Target, a DUF3805 domain-containing protein from a Gammaproteobacteria bacterium: MKTFESNTWSINLPDDWDEEHDDEGVTLFNPHGSGALEISAVERDEVVDDGFLEFMAAEHLEAGAEPSEVEFGDFEGLEFGYGGDDDNYWREWYLRADNLMLYITYHCPLADEGGEDDEVDAILETLTLL

Starting binder, an antibody Fv: VH: EVQLQQSGAELVKPGASVKLSCKASGYTGRPYAIHWVKQRPGQGLEWIGLIHTNNDDTYYNEKFKTRATLTVDKSSSTAYMQLSSLTSEDSAVYYCARRFLNPNLQIEIVWGTGTTVTVSS VL: QIVLTQSPALMAASPGEKVTITCSVSSSVSTAFLHWYQQKSETSPKPWIYGAEYLASGVPIRFSGSGSGTSYSLTISSLEAEDAATYYCQQGSGKLSTFGGGTKLEIK

Modelled complex:
């Protein structure tokens, strides 16, 4: 396991996972795997409450999607899973800790659905607020 | 940039049907909902319904439920609304709209250009 | 069925005045699903305020939104001539959506 650190949060990765980052976030992936995990952060002036999570997830909630409530490391929030228009399998998370919200996506080809889910969950369990 | 391009104006007779299109372009990969909204001249906005693109689930305003049909063609990223049994009260501009979370984590709502439907005898 | 009642339906105000437009919702809704739109003659509605309080891109800071539950408002701190328009609130809780009847704002 190795650690990726941002200014406000960190996550542990298997040694065979790589990262690419820019000003807007980071993409985490196994070069021999099937999908990619993307993490972006919003830092607010106040604590992130349920209302803000719902506001950010509104596209899914307006369509009547029912999220799973989840906890991953120091973070908690909402998870959605679906097959996309682009023949990808998608998982999305809207997670909070204090004044920070993480927007996280995972996608892979639909034919590979579920193949990396356990590993992705294990990675997300290491999320830490700094 | 996400854009919604709607089909051109329609002139139709009472009792006919019309099928309007709304083509999405720009960032698309995630499922989304397309909303349809009616506005008669000089009047307010009236929500017709929505369709979710990943599973074609549809939800309708009760007022339109028996006459409106929402569909989507995923291969062309085009949503459709068919409205049947037209009367003069259906003369209006019809908009499609989409909400999405942009790459800067800001909510956006994009409206289409609108399609004018005129029902005349 | 959630009904949105906007008040006033029509108003006029002078440049520089503070303007408040209200949206009363028949059942409590989450702020996340309450939005405001500005519409000028012969154009499509423009998003103005999302989630009761978050200004859309390009909206002047003289605009603000507030409210919770069944009562929401849009406020213009100092009216400018370009603010003449019709303003609509919308709620989108769950699988259904509704609009308010609109408030037409004119410049004296």
């Amino acid at each position: 396991m190795k650690t990726f650190e941002s200014n406000t949060w960190s996550i542990n990765l298997p040694d065979d996972w790589d990262e690419e980052h820019d000003d807007e976030g980071v993409t985490l992936f196994n070069p021999h795997g099937s999908g990619a995990l993307e993490i972006s952060a919003v830092e607010r002036d106040e604590v992130v409450d349920d209302g803000f999570l719902e506001f950010m997830a509104a596209e899914h909630l307006e369509a009547g999607a029912e999220p799973s409530e989840v906890e991953f490391g120091d973070f908690e929030g909402l998870e959605f899973g679906y097959g996309g228009d682009d023949d990808n399998y998608w998982r999305e998370w809207y997670l909070r800790a204090d004044n920070l919200m993480l927007y996280i996506t995972y996608h892979c080809p639909l034919a590979d659905e579920g193949g990396e889910d356990d590993e992705v969950d294990a990675i997300l369990e290491t999320l830490t607020l700094l | 940039e996400v854009q919604l391009q709607q089909s051109g104006a329609e002139l139709v007779k009472p009792g006919a049907s019309v099928k309007l299109s709304c083509k999405a372009s720009g960032y698309t990969g995630r499922p989304y909902a397309i909303h349809w909204v009616k506005q008669r001249p000089g009047q307010g906005l009236e929500w017709i319904g929505l369709i979710h693109t990943n599973n074609d689930d549809t939800y309708y305003n009760e007022k339109f439920k028996t006459r409106a049909t929402l569909t989507v063609d995923k291969s062309s990223s085009t949503a459709y609304m068919q409205l049947s049994s037209l009367t003069s009260e259906d003369s209006a501009v019809y908009y499609c709209a989409r909400r999405f979370l942009n790459p800067n984590l800001q909510i956006e709502i994009v409206w289409g250009t609108g399609t004018t439907v005129t029902v005349s005898s | 069925q959630i009904v949105l009642t906007q008040s006033p339906a029509l108003m006029a105000a002078s440049p520089g005045e503070k303007v408040t437009i209200t949206c009363s919702v028949s059942s409590s809704v989450s702020t996340a699903f309450l939005h405001w739109y500005q519409q000028k003659s012969e154009t499509s509605p423009k998003p103005w305020i999302y989630g009761a309080e978050y200004l859309a891109s390009g909206v002047p800071i003289r605009f603000s939104g507030s409210g919770s539950g069944t009562s929401y408002s849009l406020t213009i701190s100092s009216l400018e001539a370009e603010d003449a328009a019709t303003y609509y609130c919308q709620q989108g809780s769950g699988k259904l959506s509704t609009f308010g009847g609109g408030t037409k704002l004119e410049i004296k």

The site centers on a helical stretch of the target from G51 to A63, which mixes hydrophobic side chains (F52, F55, M56, L61) with glutamates (E54, E59, E62). Nearby strands contribute the aromatics Y82, W90 and Y103 and another acid, E92. In the starting model, VH R30, R98 and R99 form salt bridges with target glutamates, while VH I107 and VL A32, Y50 and Y54 gather around target F55.

Binder residues are marked VH or VL, and unmarked residues belong to the target. Numbering runs sequentially along each chain and follows no antibody scheme. Every structure here is a model, and every binding outcome is a prediction drawn from it, with nothing measured. Each step is compared with the baseline, the best design up to that point.

## Step 1: VL A32N

If VL A32N is tested, it should come out level with the baseline. In CDR-L1, the alanine rests against target E54 and F55. Asparagine stays on F55 and reaches target G51, hydrogen bonding to its backbone, but VL S30 loses its hydrogen bond to E54. The gain and the loss may simply cancel. The baseline keeps alanine.

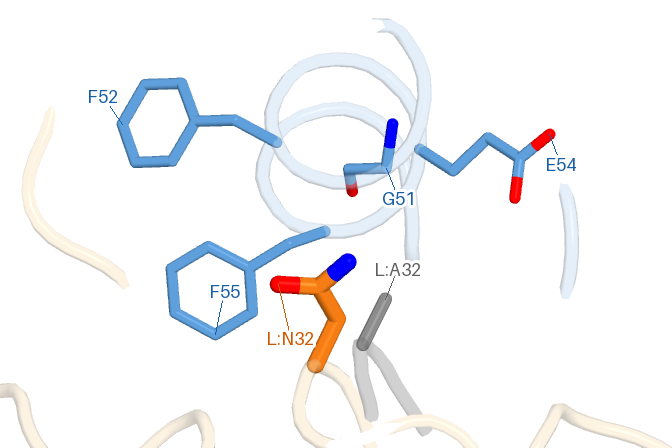
VL A32N beside target G51, F52, E54 and F55, with the old side chain in gray, the new one in orange and target residues in blue. Each close-up shows one of several predicted models, with close polar atoms joined by dashes; a bond that most other predictions lack is treated as absent in the text.

## Step 2: VL Y50L

With VL Y50L, the binder is predicted to grip the target better. This framework position, just before CDR-L2, lies against target F55 with either side chain. The smaller, branched leucine may fit the phenyl ring more comfortably than tyrosine does, although the contacts alone do not show why. The gain comes despite the loss of a hydrogen bond from VL Y54 to target R44. VL Y50L joins the baseline.

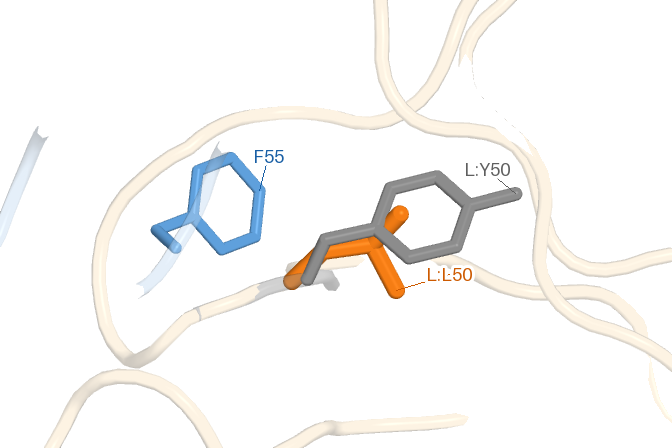
VL Y50L with target F55.

## Step 3: VL G51L

The VL G51L variant shows far poorer predicted binding. The CDR-L2 glycine only grazes target F55, whereas leucine presses against both F52 and F55. Other contacts shift as well: VL A32 leaves E54, VL F33 leaves A58 and E62, and VH A33 and H52 pick up E62. A likely reading is that there is little room for a side chain here, so adding one unseats VL from the helix. Glycine stays.

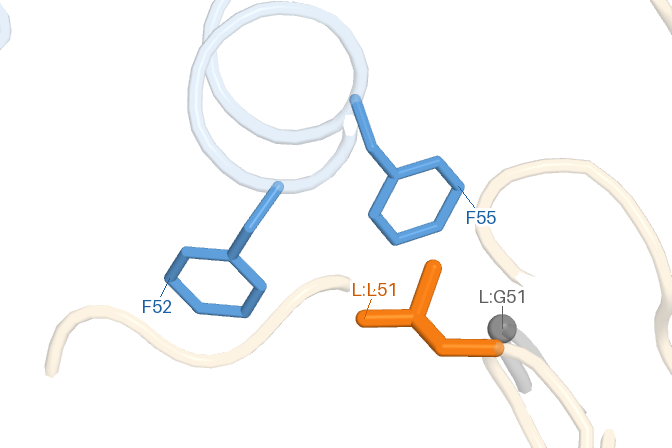
VL G51L near target F52 and F55, with the old binder laid onto the new pose.

## Step 4: VH Y27R and VL L50N

If VH Y27R and VL L50N are tested together, they should come out behind the baseline. VH position 27, in CDR-H1, has no lasting contact with the target as either residue. Asparagine at VL 50 still meets F55, but a polar amide is probably a poorer partner for that ring than leucine. A new hydrogen bond from VL H35 to E62 and a contact between VL K95 and G64 do not make up the difference. The loss cannot be assigned to either mutation alone, and neither is kept.

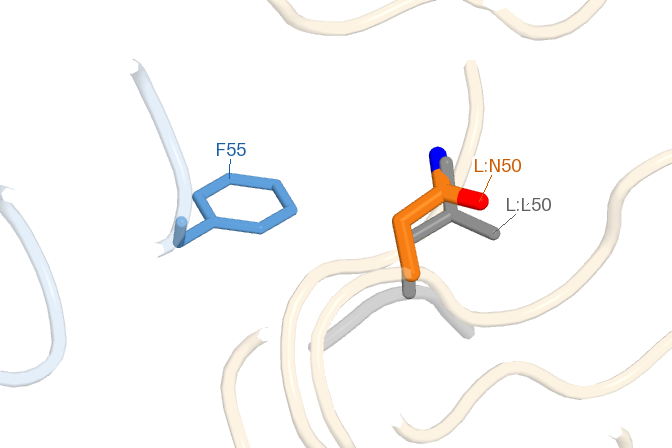
VL L50N with target F55.

## Step 5: VH Y32W

With VH Y32W, the binder is expected to hold the target about as well as before. The CDR-H1 tyrosine leans on target E59, and the larger tryptophan only brushes it. This suggests that the ring contact adds little at a glutamate already served by arginines. The baseline is unchanged.

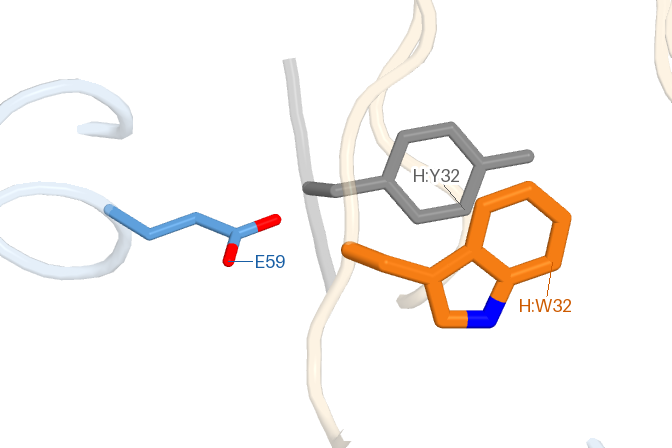
VH Y32W with target E59.

## Step 6: VH G29R

The VH G29R variant shows better predicted binding. Glycine at this CDR-H1 position hardly reaches the target, making only a glancing contact with D85. Arginine extends to the strands, where it forms a salt bridge with E92, hydrogen bonds to Y82 and Y103, and lies along Y82 and W90. An acid set among aromatic rings suits a long side chain with a flat, positive tip, which probably explains the gain.

Elsewhere, VH R30 settles against E59 and VH H52 hydrogen bonds to the backbone of E62 and A63, while VH L105 lets go of S40 and A41. The baseline now carries VH G29R along with VL Y50L.

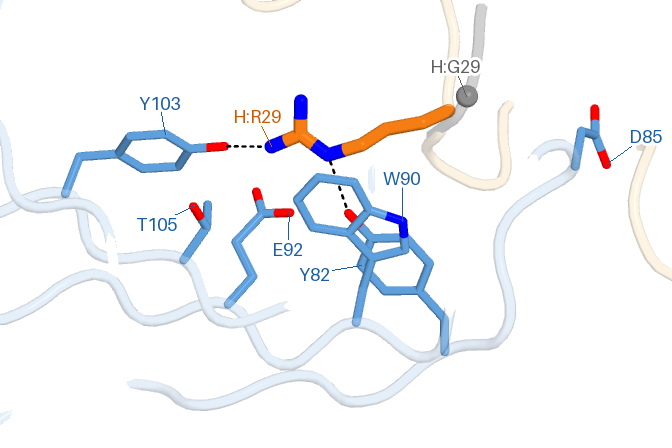
VH G29R among target Y82, D85, W90, E92, Y103 and T105.

## Step 7: VH N54D

If VH N54D is tested, it should finish even with the baseline. The CDR-H2 asparagine sits at the edge of the interface, just skimming target A63, and aspartate makes no consistent contact. The added negative charge seems too far out to matter. The mutation is not carried forward.

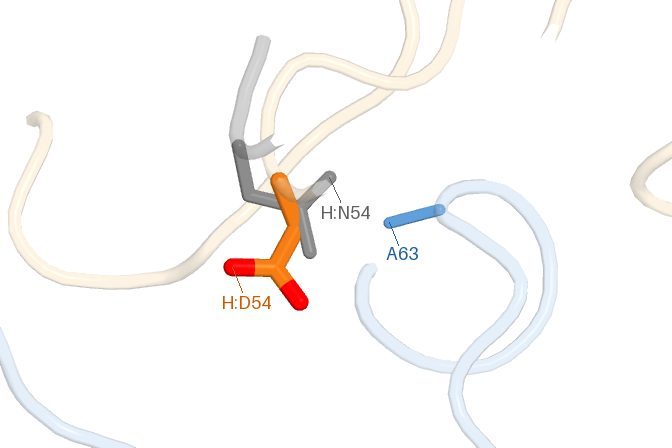
VH N54D with target A63.

## Step 8: VH I107L

With VH I107L, the modeled grip on the target weakens. Isoleucine in CDR-H3 touches both F55 and M56 on the target helix, while leucine retains only F55. The two side chains match in size and are similarly hydrophobic, so the position of the branch is the likely cause. Isoleucine stays.

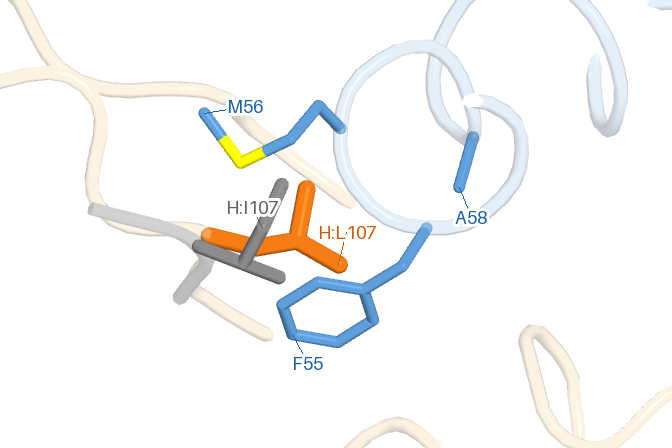
VH I107L beside target F55, M56 and A58.

## Step 9: VL S30N

The VL S30N variant shows essentially unchanged binding in the model. Serine in CDR-L1 donates a hydrogen bond to target E54, and asparagine does the same. Either small polar side chain appears able to fill this role, and the baseline keeps serine.

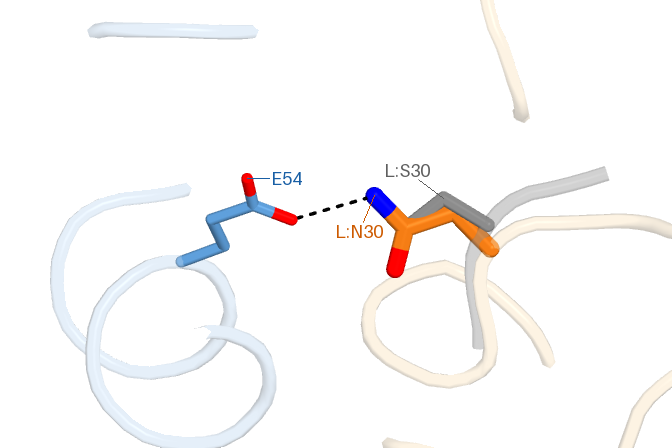
VL S30N with target E54.

## Step 10: VH R29E

If VH R29E is tested, it should fall behind the baseline. Glutamate gives up the salt bridge to E92 and the hydrogen bonds to Y82 and Y103, leaving only faint contact with G84, D85, D86 and W90. VH R30 fits less closely against E59, and VH L101 loses its backbone hydrogen bond to E59 and its contact with Y94, though VH L105 returns to S40 and A41. A negative side chain is probably repelled by E92 and the nearby aspartates. Arginine is retained.

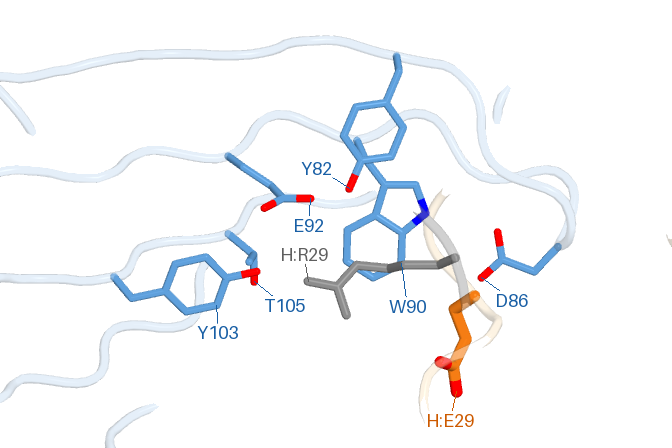
VH R29E with target Y82, D86, W90, E92, Y103 and T105.

## Step 11: VH R99P

With VH R99P, the binder is predicted to grip the target about the same. The CDR-H3 arginine lies against A58 and E62 and forms a salt bridge with the latter. Proline has no charge to offer, but it sits against E59 and E62, and VH H35 gains a hydrogen bond to E62. The salt bridge therefore looks replaceable, perhaps because the histidine supplies another polar partner. The baseline does not change.

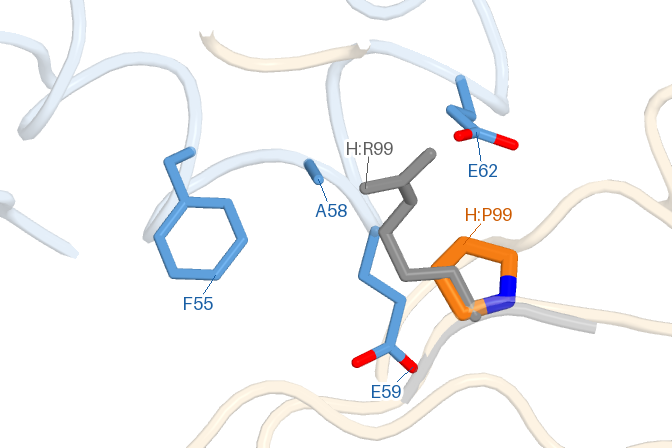
VH R99P beside target F55, A58, E59 and E62.

## Step 12: VH F100I and VL Y54P

The variant with VH F100I and VL Y54P shows far poorer computed binding. VH position 100, in CDR-H3, has only marginal contact with E59 before and after. In CDR-L2, tyrosine covers both F52 and F55, whereas proline reaches just F55. VH R99 and VL F33 also lose their close fit against E62, although VH H35 gains a hydrogen bond to it.

Proline is the likelier culprit, since it gives up F52 and restricts the loop backbone, but the mutations are not tried separately. Both are dropped.

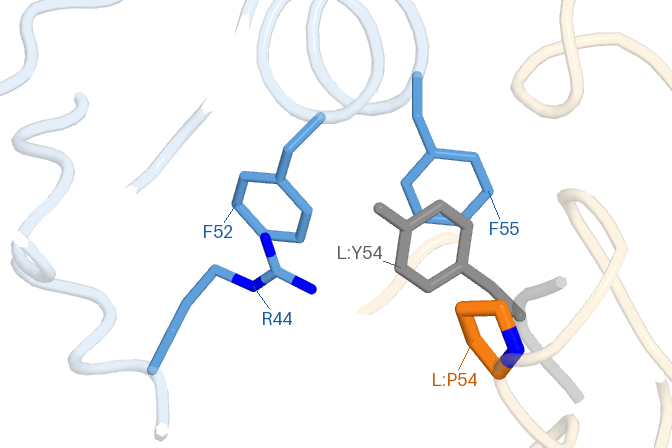
VL Y54P with target R44, F52 and F55.

## Step 13: VL G51R

If VL G51R is tested, it should come out far behind the baseline. Glycine makes slight contact with F55, but the arginine variant cannot be placed reliably on the target, so its contacts are unknown. Together with the leucine result in step 3, this suggests that the position tolerates bulk poorly, whether hydrophobic or charged. The baseline keeps glycine.

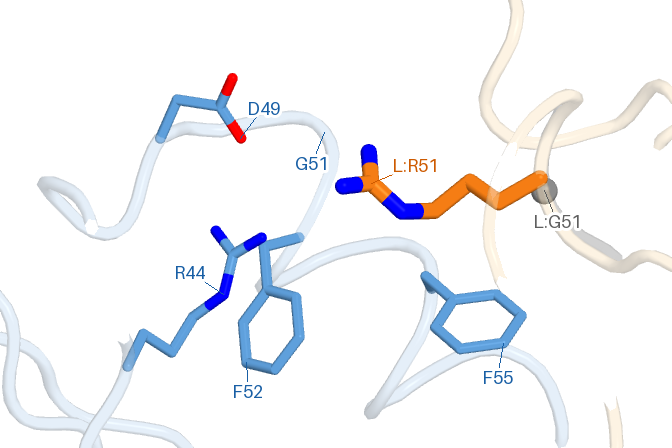
VL G51R with target R44, D49, G51, F52 and F55.

## Step 14: VL Y54I

With VL Y54I, the expected grip on the target stays about the same. Isoleucine contacts both F52 and F55, as tyrosine does. Hydrophobic cover for these rings seems to be enough, with no need for an aromatic ring or a hydroxyl on the binder's side. Tyrosine remains in the baseline.

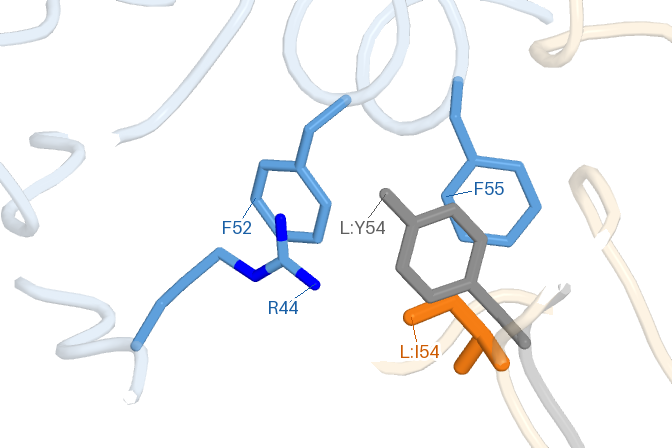
VL Y54I with target R44, F52 and F55.

## Step 15: VL G94K

The VL G94K variant shows no real change in predicted binding. The CDR-L3 glycine is just within reach of L61 and E62, and lysine finds no stable partner. Even on this acidic target, an extra positive charge appears to add little unless it reaches an acid. The mutation is not kept.

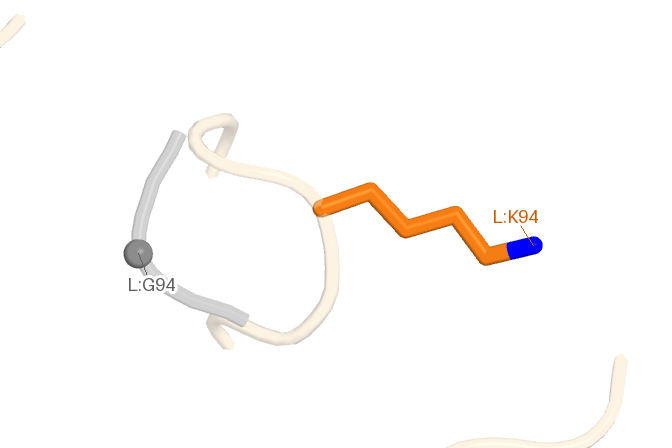
VL G94K, with the old binder laid onto the new pose and no target residue close enough to draw.

## Step 16: VH P31Y

If VH P31Y is tested, it should trail the baseline. The CDR-H1 proline rests on Y82. Tyrosine keeps that contact and also lies against target H60, hydrogen bonding to it. However, VH R29 loses its hydrogen bond to Y82 and VH R30 loses close contact with E59 and H60, while VH L105 regains S40 and A41. Proline may hold the loop in a shape that positions both arginines, which would matter more than what tyrosine adds. Proline stays.

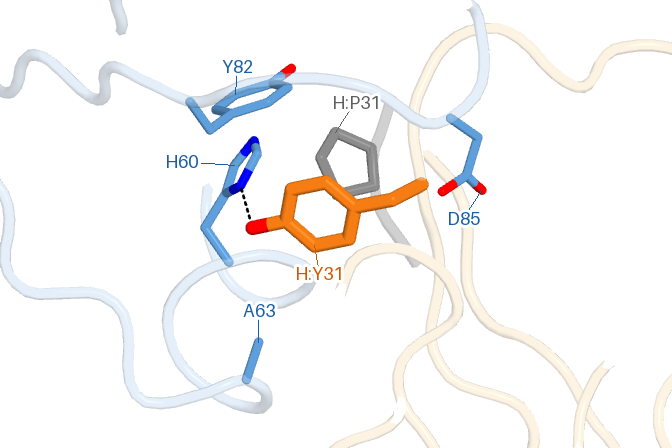
VH P31Y near target H60, A63, Y82 and D85, with the old binder laid onto the new pose.

## Step 17: VH T28S and VH R99I

With VH T28S and VH R99I, the binder is predicted to grip the target better. In CDR-H1, threonine has no persistent contact, and serine only lightly touches E59 and D85. In CDR-H3, isoleucine keeps the contacts with A58 and E62 but drops the salt bridge, and VH H35 hydrogen bonds to E62.

That histidine bond also appears with proline in step 11, without a gain, so it is unlikely to be the whole explanation. Isoleucine may help by staying against A58, or serine may subtly adjust CDR-H1, but neither mutation is isolated. Both join the baseline.

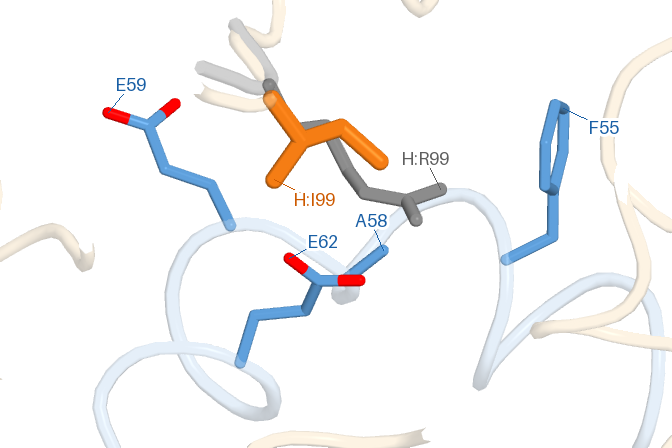
VH R99I beside target F55, A58, E59 and E62.

## Final design

The best design overall carries VH T28S, VH G29R, VH R99I and VL Y50L. It is predicted to bind far better than the starting Fv, and its interface is modeled with confidence.

Final sequence: VH: EVQLQQSGAELVKPGASVKLSCKASGYSRRPYAIHWVKQRPGQGLEWIGLIHTNNDDTYYNEKFKTRATLTVDKSSSTAYMQLSSLTSEDSAVYYCARIFLNPNLQIEIVWGTGTTVTVSS VL: QIVLTQSPALMAASPGEKVTITCSVSSSVSTAFLHWYQQKSETSPKPWILGAEYLASGVPIRFSGSGSGTSYSLTISSLEAEDAATYYCQQGSGKLSTFGGGTKLEIK

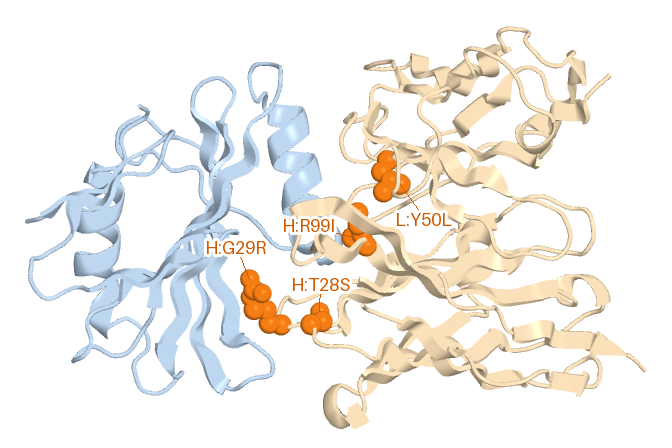
The whole final complex, with the target in pale blue, the binder in pale orange and side chains that differ from the start as orange spheres.

## What this target wants

On the strands, the predictions favor arginine at VH 29, where it reaches E92 among Y82, W90 and Y103. VH R30 bridges E59 and E92 and VH R98 pairs with E59, though neither is varied here. Charge seems to count only where it is well placed: VH 99 can be nonpolar, with VH H35 hydrogen bonding to E62, and new charges at VH 54 or VL 94 make little difference.

Around target F52, F55 and M56, the predictions favor hydrophobic side chains of a particular shape. These are leucine at VL 50, isoleucine at VH 107, and tyrosine or isoleucine at VL 54 to cover both phenylalanines. A small hydrogen bond donor at VL 30 serves target E54.

The predictions argue most strongly against a bulky replacement for VL G51, and also against an acid at VH 29, tyrosine in place of VH P31, and leucine at VH 107. Asparagine at VL 50 and proline at VL 54 are probably best avoided too, although each is seen only alongside another mutation.